Engineer: The target is a DUF6444 domain-containing protein from Oscillatoriophycideae. Its site is a long helical stretch, and the starting design is a 93-residue minibinder.

Target: MTMTYALTGNSLMAIALEQMANTVLRIYEWLIEQEQQLVKKQSLIEAQQRQISAQQQEIEQLKDSLEKLKNRDSQNSSVPPSSDQLKKPSDKKKRRKGKKRGP

Starting binder: SSEMREKVRQLREQDARLFERADEFDEQLEAIVALIPDDDDDAPDNDKMSEEVFSLLKKIRKRRVKRKKRLAKIEEQLEELEAAAEAAERAAA

Predicted structure:
Amino acid sequence: MTMTYALTGNSLMAIALEQMANTVLRIYEWLIEQEQQLVKKQSLIEAQQRQISAQQQEIEQLKDSLEKLKNRDSQNSSVPPSSDQLKKPSDKKKRRKGKKRGP
Amino acid sequence: SSEMREKVRQLREQDARLFERADEFDEQLEAIVALIPDDDDDAPDNDKMSEEVFSLLKKIRKRRVKRKKRLAKIEEQLEELEAAAEAAERAAA
């Protein structure tokens, strides 16, 4: 405690004051360090928030697309299978006429 | 999505360590302030060391308020992140 004025008639008091000053200084330096670390952590959290928001939007778009496909499948399912119905018969019957060859 | 919850958990572990040290230092500060007699320092000690300690205590008080506000904001952001991760997990199911 060499920074103590000439009022130090008590060496124990001067040592106690120096220890107090050192403790206060350590707490102050720790707070400054913590501020820098918290700013960095906040930046990381914000980056994670953006990533999750983008993933959530993507999932919502996929769910909407899936619902639209389910609605189309339900509609097709209720349509009778008339598309499986007989093709126009004219295409097959017409074929082979002229094959009477004579040797 | 469980990957996102793991990342949020890791962020919370780092925060817990920061809060733990803050409580420790708050106790030390209260002990230091209790040692400084307020009523008898009409003629406060003219010691340069004492003036520097008081100046640092004022700076510490301001930074503690600032740190407390930032920690509250980080807690709010972490809660939002946890809710978003849970919502993303439900939507994937």

Analyst: All structures and binding effects here come from calculation, not experiment.

Engineer: The first mutant combines p.Phe25Tyr and p.Arg63Gln. In binder helix 1, Phe25 touches target Ile27 and Trp30. In helix 2, Arg63 touches target Tyr28 and Ile32 and forms a salt bridge with Glu35. What happens?

Analyst: It is a predicted gain, so both changes carry forward. Tyr25 keeps the same partners, Gln63 rests against target Leu31 and Ile32, and binder Arg70 picks up a salt bridge to Glu35. That rearrangement may help, but neither change can be credited alone.

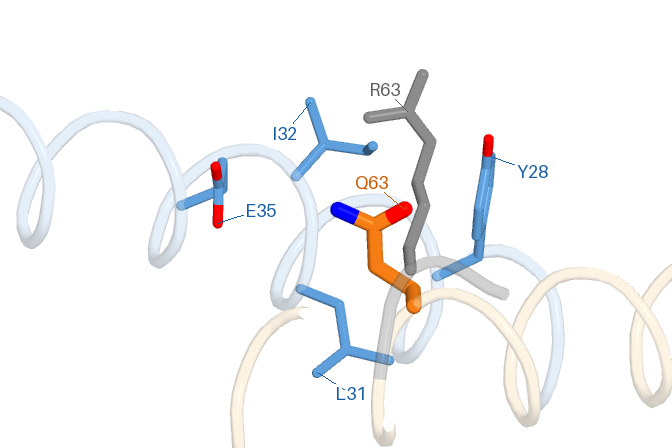
The p.Arg63Gln change, old side chain gray and new orange, with target Tyr28, Leu31, Ile32 and Glu35 in blue. Dashes in these pictures mark polar contacts in a single prediction; the text goes by what most predictions agree on, which may be fewer bonds.

Engineer: In helix 2, Gln77 hydrogen-bonds to target Gln42. What does p.Gln77Val do?

Analyst: It brings a large predicted loss against the best design so far, with no reliable placement on the target. Valine's side chain cannot make that hydrogen bond, which probably matters.

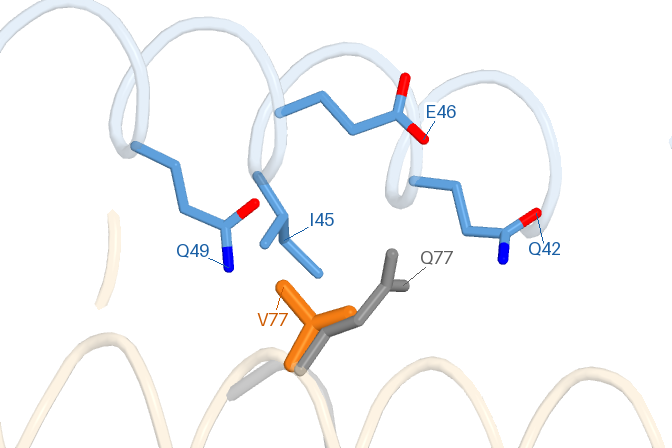
The p.Gln77Val change, overlaid on the earlier pose, near target Gln42, Ile45, Glu46 and Gln49.

Engineer: And p.Tyr25Leu, replacing the ring against target Ile27 and Trp30?

Analyst: The predicted loss is large, and the binding position is uncertain. Phenylalanine and tyrosine both make those contacts, so a broad aromatic face may suit them better than a branched chain.

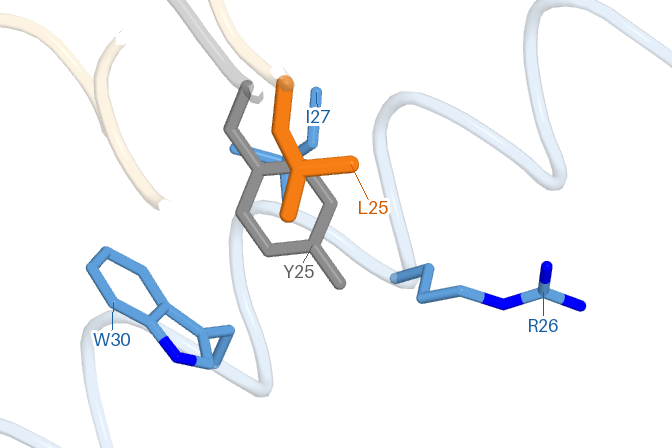
The p.Tyr25Leu change, overlaid on the earlier pose, near target Arg26, Ile27 and Trp30.

Engineer: Arg70 in helix 2 pairs with target Glu35, touches Leu38 and Val39, and hydrogen-bonds to Gln42. How does p.Arg70Lys fare?

Analyst: A large predicted loss follows, without a dependable complex. Lysine keeps the charge but probably cannot span Glu35 and Gln42 as arginine's forked end can.

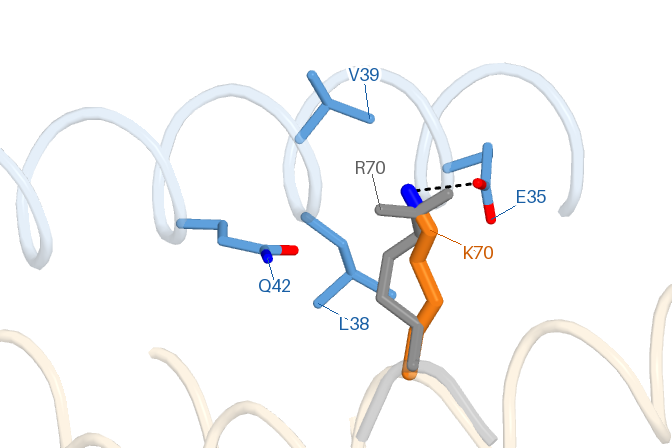
The p.Arg70Lys change beside target Glu35, Leu38, Val39 and Gln42.

Engineer: What about p.Arg70Leu with p.Ile74Ser? Binder Ile74, a turn along, lies against target Leu38 and Gln42.

Analyst: Together they give a large predicted loss and no clear docking. Leucine lacks arginine's polar end and serine offers little hydrophobic surface, so either could be responsible.

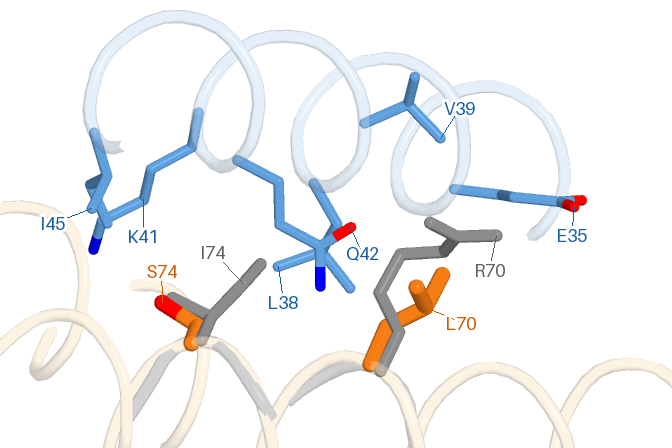
The p.Arg70Leu and p.Ile74Ser changes near target Glu35, Leu38 and Gln42.

Engineer: Lys59 in helix 2 leans on target Tyr28. What comes of p.Lys59Phe?

Analyst: This is a large predicted loss, with no trustworthy arrangement. Two rings could in principle pack together, so the contacts do not explain it.

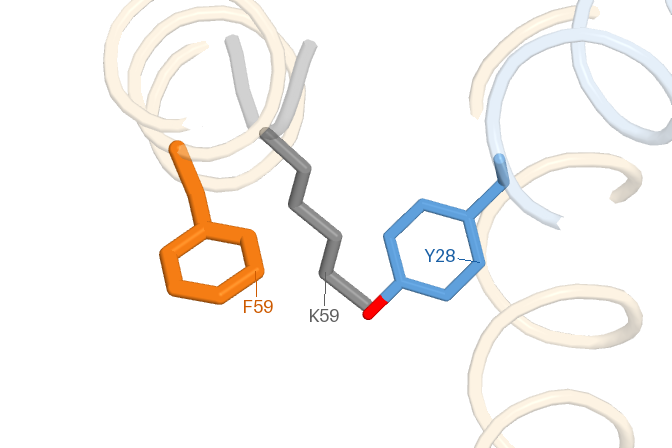
The p.Lys59Phe change beside target Tyr28.

Engineer: Late in helix 2, Leu81 meets target Gln48, Gln49 and Ile52. And with p.Leu81Phe?

Analyst: The mutant shows a large predicted loss, and its contacts are uncertain. The bigger, rigid ring may not fit where leucine does.

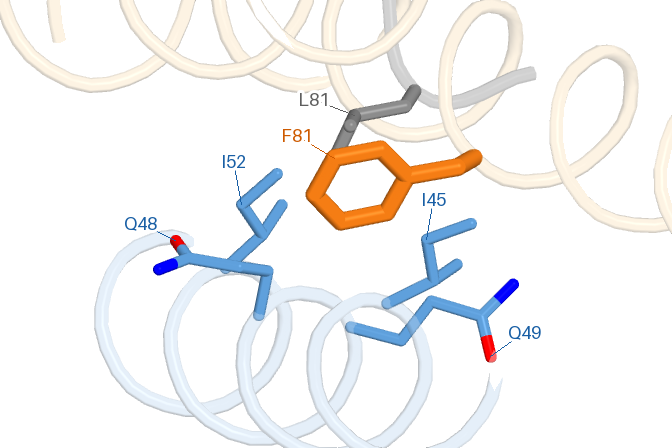
The p.Leu81Phe change near target Ile45, Gln48, Gln49 and Ile52.

Engineer: How about p.Gln77His, at the glutamine bonded to target Gln42?

Analyst: There is a predicted loss, milder than with valine, though placement is again unreliable. Histidine can hydrogen-bond but perhaps lacks glutamine's reach and flexibility.

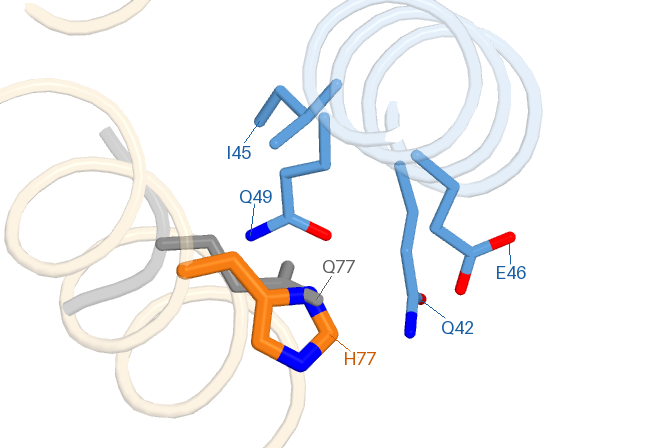
The p.Gln77His change near target Gln42, Ile45, Glu46 and Gln49.

Engineer: What does p.Ile74Val do, where isoleucine touches target Leu38 and Gln42?

Analyst: It produces a large predicted loss and leaves the docking unresolved. Valine is only one carbon smaller, which suggests that this packing needs isoleucine's full length.

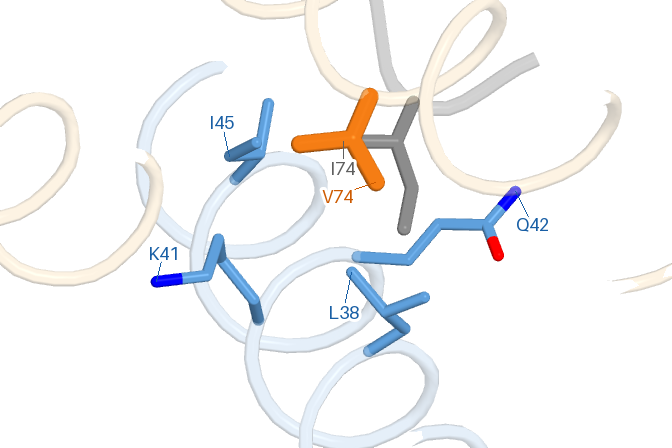
The p.Ile74Val change near target Leu38, Lys41, Gln42 and Ile45.

Engineer: Leu56 in helix 2 contacts target Val24 and Leu25. What if p.Leu56Ala accompanies p.Gln77Val, opposite target Gln42?

Analyst: The result is a large predicted loss with no settled position. Alanine probably gives up packing, but p.Gln77Val alone already costs heavily, so alanine's share is unknown.

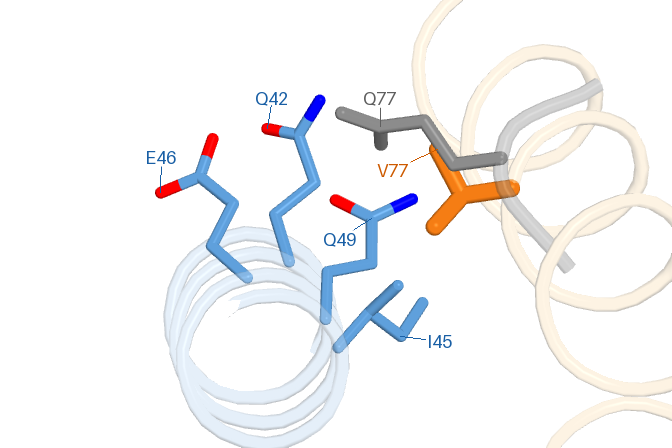
The p.Gln77Val change in this mutant, overlaid on the earlier pose, near target Gln42, Ile45, Glu46 and Gln49.

Engineer: Asp15 in helix 1 forms a salt bridge with target Lys41. What follows from p.Asp15Val?

Analyst: A predicted gain makes this the best design so far, and the change is kept. Binder Val15 and Gln14 now rest against Lys41, while binder Leu18 gains contact with target Leu38, and binder Gln28 with target Thr23. Binder Leu11 loses its backbone hydrogen bond to Lys41, and binder Ile60 leaves target Val24. Valine may suit lysine's hydrocarbon stem well enough to outweigh the lost charge pair.

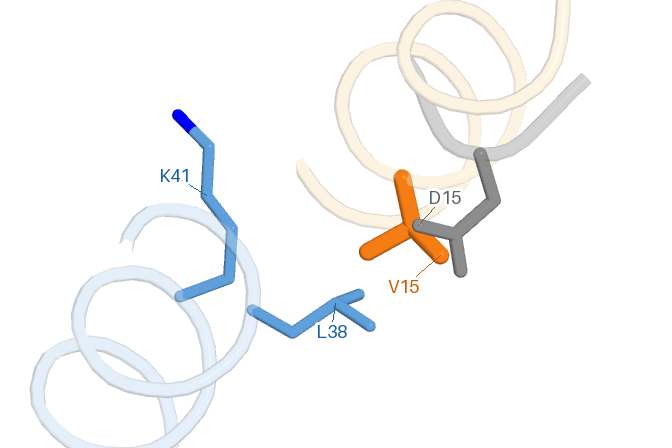
The p.Asp15Val change beside target Leu38 and Lys41.

Engineer: In helix 1, Leu11 now just grazes target Lys41, Leu44 and Ile45, while Gln14 hydrogen-bonds to Lys41. What about p.Leu11Gln with p.Gln14Phe?

Analyst: That pair gives a large predicted loss and no credible complex. Removing Gln14's hydrogen bond is a plausible cause, but the two effects cannot be separated.

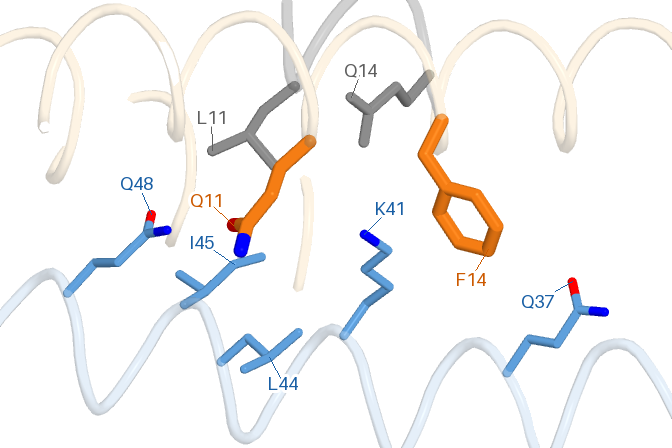
The p.Leu11Gln and p.Gln14Phe changes near target Gln37, Lys41, Leu44 and Ile45.

Engineer: Take p.Leu29Lys with p.Ala43Asp. Leu29 in helix 1 touches target Ile27, and Ala43 in the binder's loop has no steady partner.

Analyst: The predicted loss is large, and the placement is doubtful. A charge against hydrophobic Ile27 seems the likelier problem, though this mutant does not isolate it.

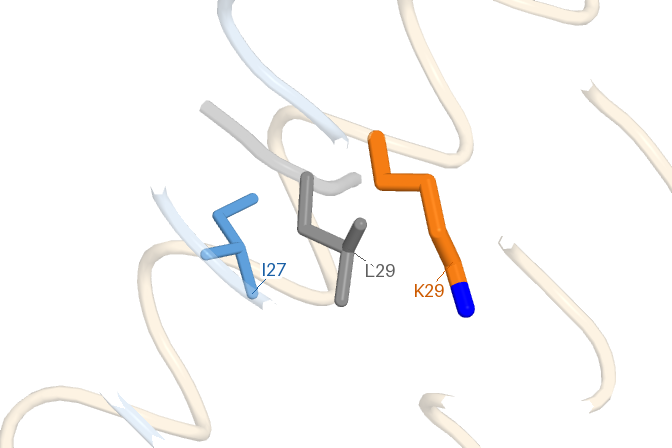
The p.Leu29Lys change beside target Ile27.

Engineer: And p.Gln14Phe with p.Arg67Ile? Gln14 bonds to target Lys41, while Arg67 in helix 2 touches target Leu31 and hydrogen-bonds to Gln34.

Analyst: They bring a large predicted loss, with no contacts that can be trusted. Each removes a hydrogen-bonding side chain, so either or both may matter.

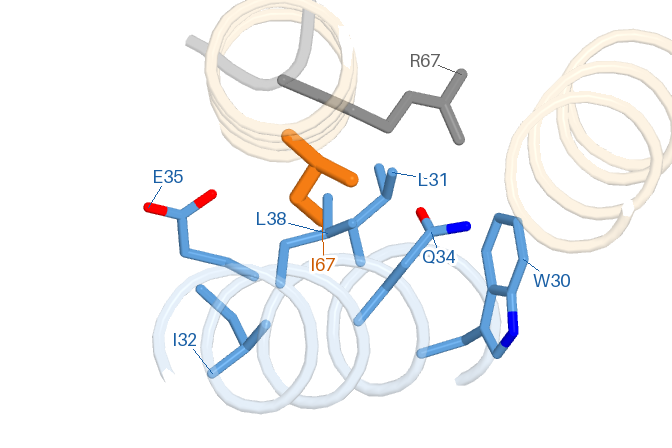
The p.Arg67Ile change, overlaid on the earlier pose, near target Trp30, Leu31, Gln34 and Glu35.

Engineer: Suppose p.Ala43Asp, at that partnerless loop position, comes with p.Lys59Met, opposite target Tyr28?

Analyst: Predicted binding is essentially unchanged, and neither change is kept. Asp43 has no steady partner and Met59 still touches Tyr28, while binder Gln28 loses target Thr23 and binder Leu56 loses Tyr28. Methionine may mimic lysine's flexible stem in a way phenylalanine cannot.

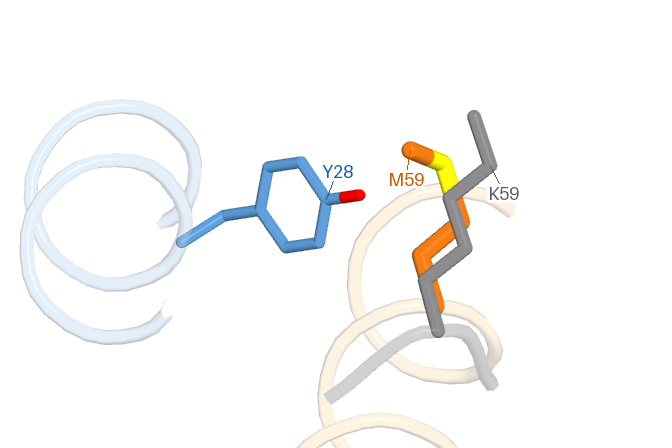
The p.Lys59Met change beside target Tyr28.

Engineer: Leu78 in helix 2 sits against target Ile45. What is the effect of p.Leu78Asp?

Analyst: It causes a large predicted loss. The binder docks differently, with Asp78 against target Met20, far along the helix. Burying a charge beside Ile45 probably disfavors the earlier arrangement.

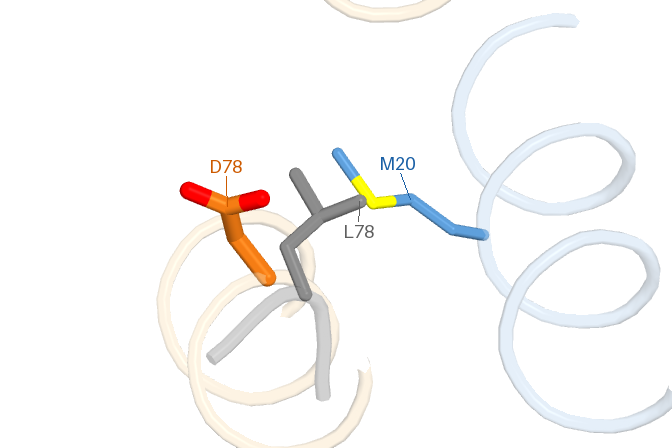
The p.Leu78Asp change near target Met20, with the earlier binder overlaid on the mutant's pose.

Engineer: Which design is best overall?

Analyst: The one carrying p.Asp15Val, p.Phe25Tyr and p.Arg63Gln. It shows a large predicted gain over the start, with moderate confidence in its modelled interface.

Final binder: SSEMREKVRQLREQVARLFERADEYDEQLEAIVALIPDDDDDAPDNDKMSEEVFSLLKKIRKQRVKRKKRLAKIEEQLEELEAAAEAAERAAA

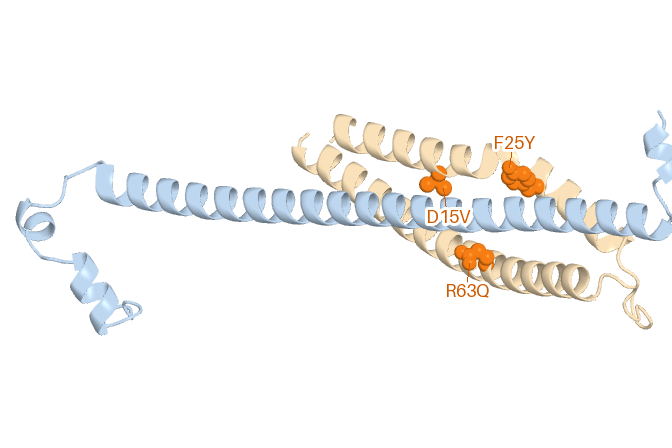
The final complex, target pale blue and binder pale orange, with the changed side chains Val15, Tyr25 and Gln63 as orange spheres.

Engineer: What does this target want from a binder?

Analyst: The predictions favor two helices laying closely fitted side chains along the target. On helix 1, that means valine at 15 against target Lys41, an aromatic ring at 25 against Ile27 and Trp30, and probably a hydrophobic residue at 29. On helix 2, it means isoleucine at 74 against target Leu38, leucine at 78 against Ile45, and leucine at 81 against Gln48 and Gln49. A flexible lysine or methionine at 59 suits target Tyr28.

They also favor specific polar partners: arginine at 70 for target Glu35 and Gln42, and glutamine at 77 for Gln42. Binder Gln14, Gln63 and Arg67 may contribute, but that evidence comes only from paired changes.

The predictions argue against phenylalanine at 59 or 81, a shorter side chain at 74, and charge at 78 and perhaps 29. Even conservative swaps, such as lysine for arginine at 70, can bring a large predicted loss.